User: My target is a plant vacuolar protein sorting-associated protein 51 homolog: MRTQKISVLLKKRFAAPNWVKESVITTIVKLSLKSLQEFVRLQTFNRSGFQQIQLDIHFLKFTLKRIAEDEAAVDFLLDEVIVSTAERCLDPVPLEPPILDRLVQTKLAKTSEQSMPS

The starting design is a 74-residue minibinder: MSEEETSQVSTIELFARLISFIADEIEENIESINDDEEDVLDFLESLEDKLDDSSDPSSEYYQVLEFIKSRLLA

Modelled complex:
């Protein structure tokens, strides 16, 4: 079952004239990340699930940096998701940064292959 | 068998893919979207319609979308 379209909900939220394209884009990104944080807070994770979140969040950093004017705010929200996941995990052993970086680069290369299959 | 754990991980991955899709579509169209409220809202509506048409989404994919929408209602 589906609620109202996102466009209708945004129109209600921004009833006062404060429409600039980047303000709306920033709001969508921030709401999406806050929704992800809320979703994570409703879950319980094992170690591998926590590590999968690390990978997914670091992957999102590359995608979101291209469209977000406030990179620091996006980085903060992404880190908040990782922290929230760790709080929902009994054994939150993080991937070490060099391993995480390697896995992220592999995921980025795989996504580029799907997007540009030449 | 930890099918419940696999489903949870899959749901989070779908959430990340949804956000990535939204980000990619915004980047692709950012230069063509005017600062007019109607154009921005029309773009967002078309984006949601693309998700409906192009995906073979499980109920989990729509659950993620519903979470995002519920934050907008608050």
């Amino acid at each position: 079952m589906r609620t109202q379209k996102i466009s209708v909900l945004l129109k209600k939220r921004f009833a006062a004239p404060n429409w600039v394209k980047e303000s709306v884009i920033t709001t969508i990104v921030k709401l999406s990340l806050k929704s992800l944080q809320e979703f994570v807070r409703l879950q319980t994770f094992n170690r591998s699930g926590f590590q999968q979140i690390q990978l997914d969040i670091h992957f999102l950093k590359f995608t979101l940096k291209r469209i977000a004017e406030d990179e620091a705010a996006v980085d903060f929200l992404l880190d908040e998701v990782i922290v929230s996941t760790a709080e929902r995990c009994l054994d939150p052993v993080p991937l070490e940064p060099p391993i995480l970086d390697r896995l992220v680069q592999t995921k980025l290369a795989k996504t580029s292959e799907q997007s540009m299959p030449s | 068998m930890s099918e419940e754990e696999t489903s949870q991980v899959s749901t989070i991955e779908l959430f990340a893919r949804l956000i990535s899709f939204i980000a990619d579509e915004i980047e692709e169209n950012i230069e063509s979207i005017n600062d007019d409220e109607e154009d921005v809202l029309d773009f967002l509506e078309s984006l949601e319609d693309k998700l409906d048409d192009s995906s073979d989404p499980s109920s989990e994919y729509y659950q993620v979308l519903e979470f995002i929408k519920s934050r907008l209602l608050a």

How does it sit?

Reply: The binder's first helix lays Ile12, Phe15, Ile19 and Ile26 along a largely hydrophobic target surface that includes Phe39, Leu36, Leu60 and Ile67. Its other two helices reach the target's N-terminal region. None of these binders has been made or tested, so all structures and outcomes are predictions.

User: Is the I19M/I26Q variant a stronger binder?

Reply: No, it is predicted to be weaker. Binder Ile19 normally nestles against target Leu36, Leu60 and Leu64, and binder Ile26 against target Ile25 and Ile67. The variant cannot be placed reliably, perhaps because flexible methionine and polar glutamine suit these greasy patches less well. The start remains the parent, the best design so far, on which each trial builds.

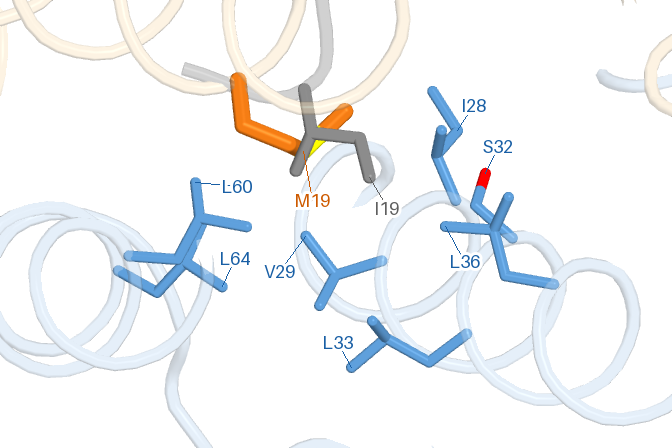
I19M near target Ser32, Leu36 and Leu60, with the old side chain gray, the new one orange and target residues blue. Dashes in these pictures mark polar contacts in a single prediction; the description keeps to bonds found in a majority of the models.

User: Categorise T11Q/E45D: affinity-enhancing, affinity-reducing or affinity-neutral.

Reply: Affinity-enhancing in the prediction, so it becomes the parent. Binder Gln11 rests on target Phe39 as threonine did. Binder Glu45 only grazed target Lys5 and Ser7, whereas the shorter aspartate hydrogen-bonds to that serine, which may contribute.

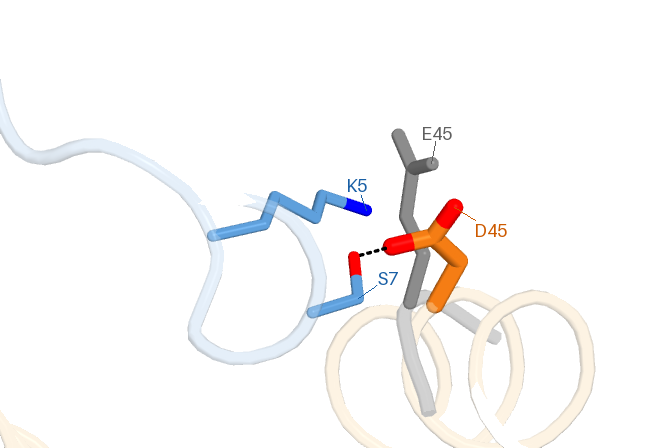
E45D beside target Lys5 and Ser7.

User: Does E13R/R71E/A74N make this a better or a worse binder?

Reply: A better one, as modelled, and all three substitutions carry forward. Binder Glu13 sat near the like-charged target Asp56, and arginine turns that likely repulsion into a salt bridge. Binder position 71 trades contact with target Ser35 and Glu38 for a salt bridge to target Lys34, while binder Asn74 hardly engages. Either new charge pair could help.

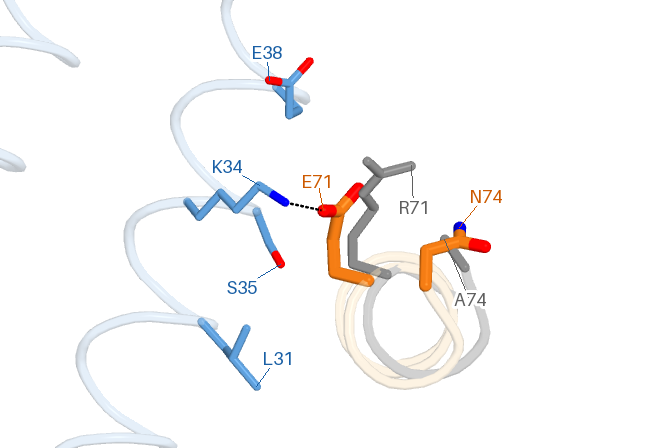
R71E and A74N, with target Lys34, Ser35 and Glu38.

User: If we swap in F15Y/I19M/E48D/E71K, does the binder hold on any differently?

Reply: Yes, it is predicted to lose much of its hold, so the parent stays. Binder Tyr15 gains hydrogen bonds to target Ser32 and Ser35 but loses phenylalanine's contact with target Phe39. Binder Met19 exchanges target Leu36 for Leu33, binder Lys71 pairs with target Glu38 instead of Lys34, and binder Asp48 keeps its hydrogen bond. Disturbed hydrophobic packing may outweigh the new polar contacts.

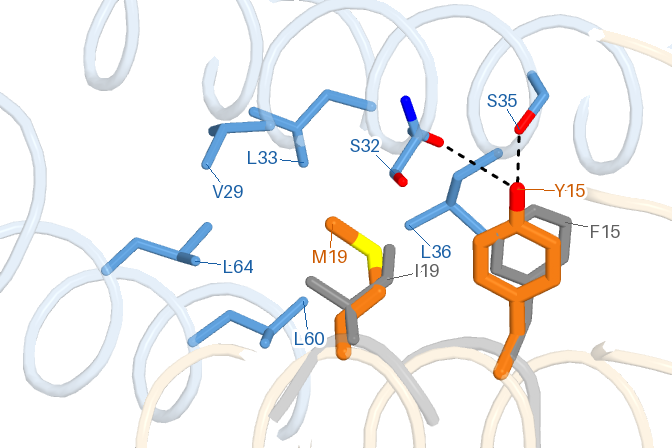
I19M and F15Y near target Ser32, Leu33, Ser35 and Leu36.

User: Does I19R/D45V/D52L/E66H weaken or strengthen binding?

Reply: It greatly weakens predicted binding and is dropped. No dependable arrangement emerges. Binder Arg19 would bring a charge among target leucines, and the side chains hydrogen-bonding to target Ser7 and Thr3 are replaced, all plausible costs.

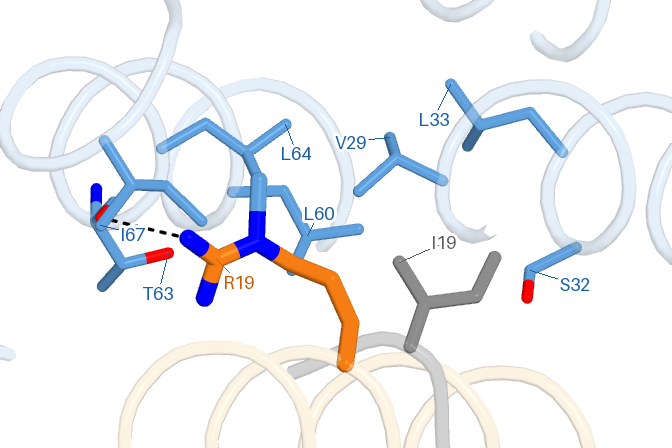
I19R near target Leu33, Leu60 and Leu64.

User: Is complex formation favoured or disfavoured by A16I/F67R?

Reply: Favoured, by prediction, giving a new parent. Binder Ala16 scarcely reached the target, but isoleucine meets target Leu36, Asp56, Ile57 and Leu60, apparently filling spare room. Binder Arg67 gives up phenylalanine's contacts with target Ser35 and Glu38. The whole binder also shifts, bringing its Ile26 onto target Ile28, so the gain may have several sources.

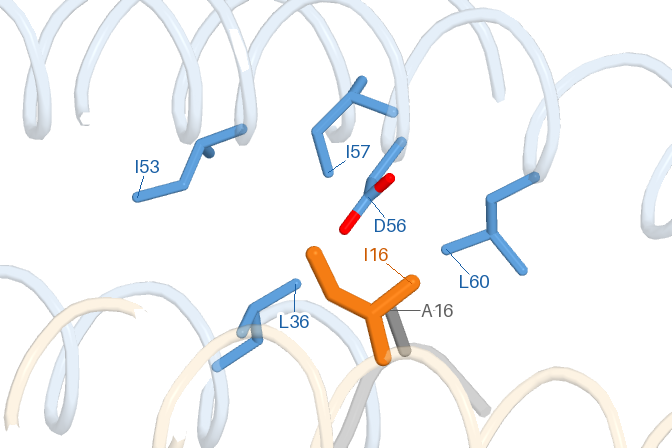
A16I among target Leu36, Asp56, Ile57 and Leu60.

User: Is the I33L/E37K/V64L variant a stronger binder?

Reply: Yes, it is computed to be stronger and becomes the parent. Binder position 64 moves from target Ser35 to Ser32, while binder positions 33 and 37 let go of target Ile25 and Phe14, respectively. These contacts do not explain the improvement.

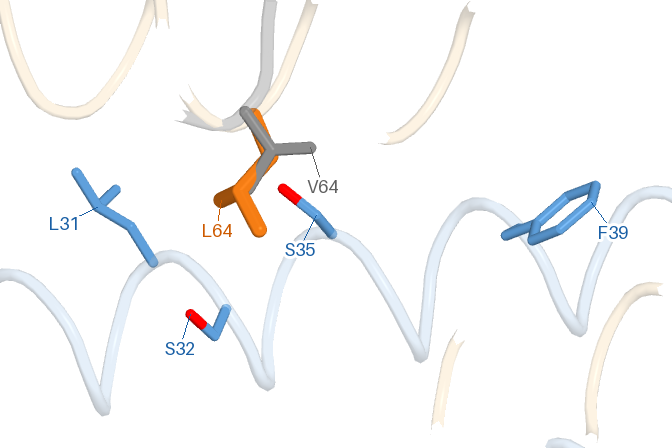
V64L beside target Ser32 and Ser35.

User: How would you categorise the effect of Q11E/F21M/I26E/V40P on affinity?

Reply: Strongly affinity-reducing in the model, so the parent stands. The variant finds no convincing fit. Binder Glu26 would put a charge against target Ile25, Ile28 and Ile67, and proline may distort the binder's second helix where its Val40 touched target Val24.

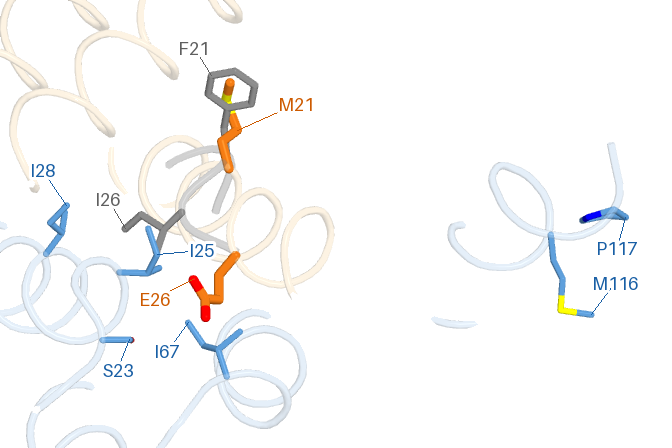
I26E and F21M, with target Ile25, Ile28 and Ile67.

User: Would E5K/I12L/A23L/I68R give a better or a worse binder?

Reply: A far worse one is predicted, and it is set aside. Its placement is uncertain, but binder Arg68 would bring charge to target Ile28 and Leu31, where isoleucine fitted. Reshaping binder Ile12, enclosed by target Phe39, Val40, Phe45 and Ile53, or enlarging binder Ala23 could also hurt.

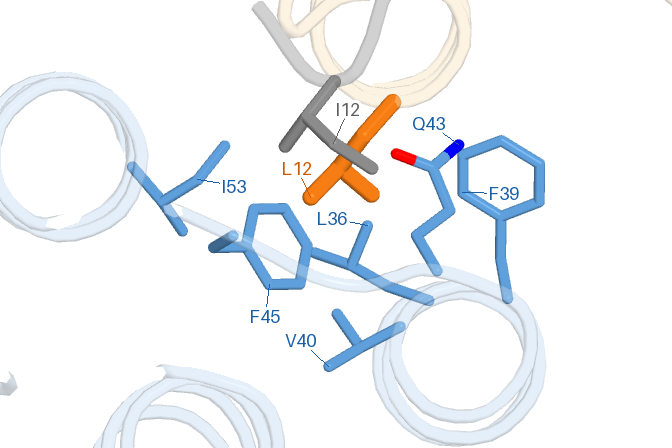
I12L among target Phe39, Val40, Phe45 and Ile53.

User: With R13S/N34G swapped in, does the hold change?

Reply: Not really; predicted binding is about the same, and the parent is kept. Binder Ser13 replaces the salt bridge to target Asp56 with a hydrogen bond, and binder Gly34 loses touch with target Lys21. Avoiding a negative charge opposite that aspartate may matter more than supplying a positive one.

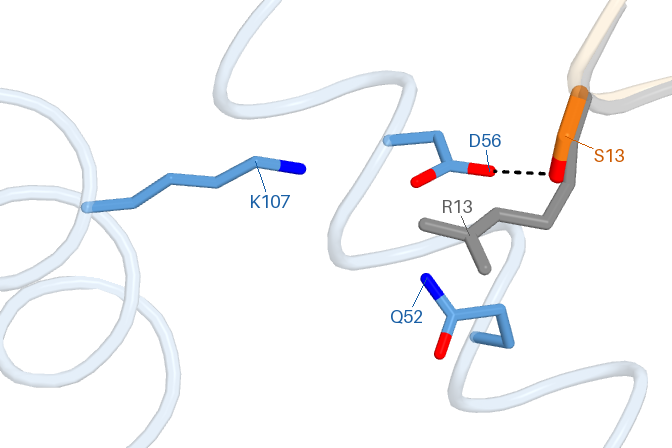
R13S near target Gln52, Asp56 and Lys107.

User: Does E4S/E5G/Q8S weaken or strengthen binding?

Reply: Neither; computed binding is steady, and the parent is unchanged. Binder Glu4 had no lasting contact to lose, Gly5 drops glutamate's contact with target Thr44, and binder Ser8 hydrogen-bonds to target Gln43 instead of the Thr44 backbone. This end of the helix seems tolerant.

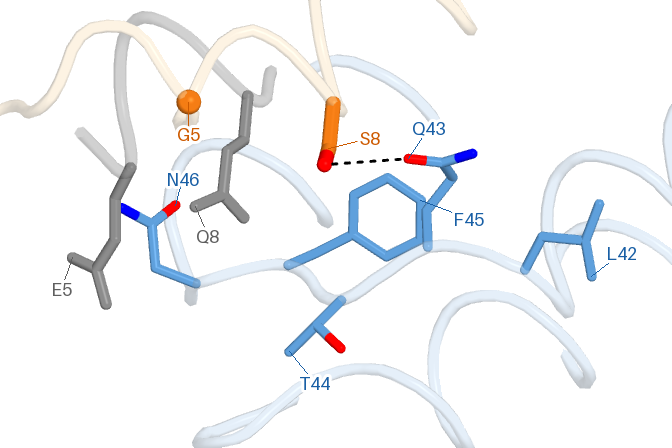
Q8S and E5G near target Gln43, Thr44 and Phe45.

User: Does Q8S/V9L/N34K/L41R favour or disfavour complex formation?

Reply: It is predicted to favour it, and all four substitutions are kept. Binder Val9 touched target Phe45 and Gly49; the longer leucine lies against target Gly49, Gln52 and Ile53. Binder Ser8 hydrogen-bonds to both target Gln43 and the Thr44 backbone, while binder Lys34 and Arg41 make no persistent contact. Leucine's reach may help, though no trial isolates it.

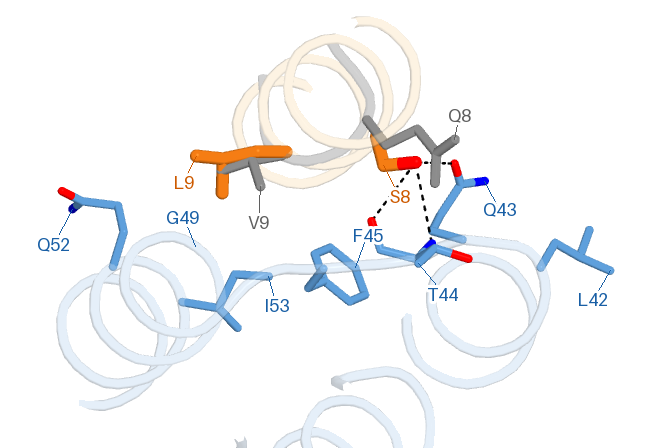
V9L and Q8S near target Gln43, Thr44, Gln52 and Ile53.

User: Is S8A/L9I/L72M a stronger binder?

Reply: No, it is expected to be much weaker, so the parent stays. Binder Ala8 lacks serine's hydroxyl and loses its hydrogen bonds. Binder Ile9 trades target Gln52 for Phe45, binder Met72 loses target Ile28, and binder Glu5 slips off target Thr44 and Phe45. These losses may add up.

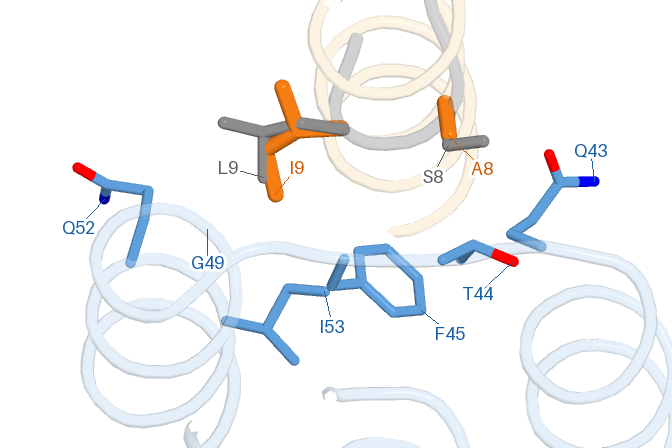
L9I and S8A near target Gln43, Phe45 and Ile53.

User: Is I12V/S20T/S70D affinity-enhancing, affinity-reducing or affinity-neutral?

Reply: About neutral, as predicted, and it is not adopted. The smaller binder Val12 loses target Leu36 and Gln43 but keeps Phe39, Val40, Phe45 and Ile53, which apparently suffices. Binder position 20 still only brushes the target, and position 70 stays clear.

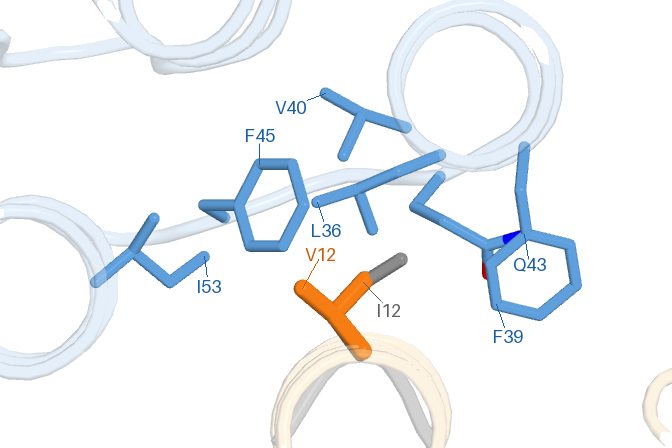
I12V among target Phe39, Val40, Phe45 and Ile53.

User: Does I16D/L72S turn this into a better or a worse binder?

Reply: A much worse one by prediction, so neither substitution is kept. The variant has no trustworthy bound position. Binder Asp16 would sit among hydrophobic residues and beside target Asp56, a likely double penalty. Binder Ser72 would probably forfeit leucine's packing against target Val24, Thr27 and Ile28.

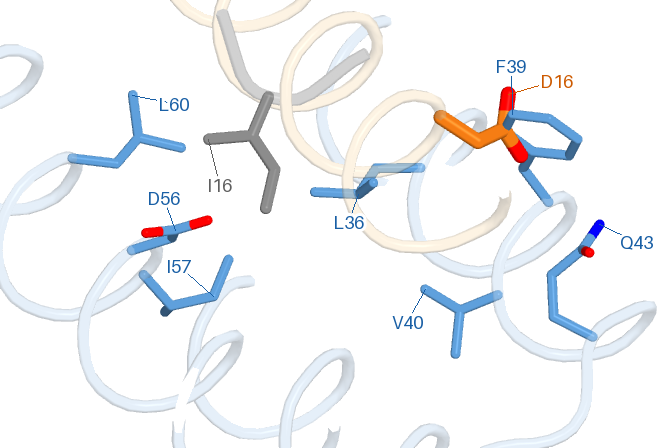
I16D laid onto the parent's pose, near target Leu36, Asp56, Ile57 and Leu60.

User: If we swap in M1L/I19V/F43K/L72N, does it hold on any differently?

Reply: Yes, its modelled hold falls sharply, and the parent remains. How it would dock is unclear. Binder Met1 and Phe43 were marginal at the interface, so likelier causes are shortening binder Ile19 beside target Leu36 and Leu60, and making binder Leu72 polar.

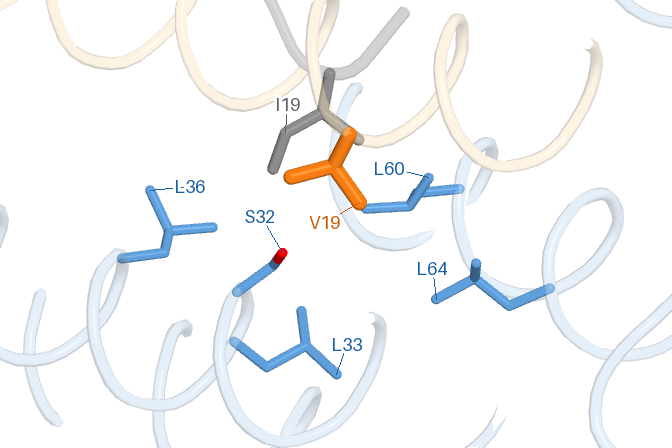
I19V near target Ser32, Leu36 and Leu60.

User: Which design is best overall?

Reply: The parent established by Q8S/V9L/N34K/L41R, with a confidently modelled interface and far better predicted binding than the start: MSEEETSSLSQIRLFIRLISFIADEIEENIESLKDDKEDVRDFLDSLEDKLDDSSDPSSEYYQLLERIKSELLN

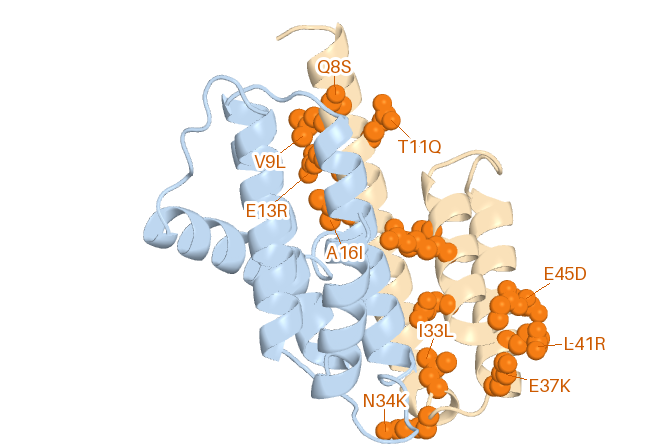
The final complex, with the target pale blue, the binder pale orange and side chains that differ from the start as orange spheres.

User: What does this target want from a binder?

Reply: The predictions favour a hydrophobic stripe on the binder's first helix: Leu9, Ile12, Phe15, Ile16, Ile19 and Ile26, running from target Ile53 and Phe39 past Leu36 and Leu60 to Ile25. Valine seems tolerated at binder position 12. Binder Ile68 and Leu72 add aliphatic cover around target Ile28.

At the edges, they favour a hydrogen-bonding side chain at binder position 8 and arginine or serine at 13, facing target Asp56. Binder Asp24 and Glu27 pair with target Arg66, though neither is varied, and binder Arg67 ends up paired with target Glu38.

They disfavour charged or polar residues at binder positions 16, 19, 26, 68 and 72. Every variant replacing binder Ile19 or Leu72 fares worse, even with methionine. Because the substitutions come in groups, these preferences remain inferences.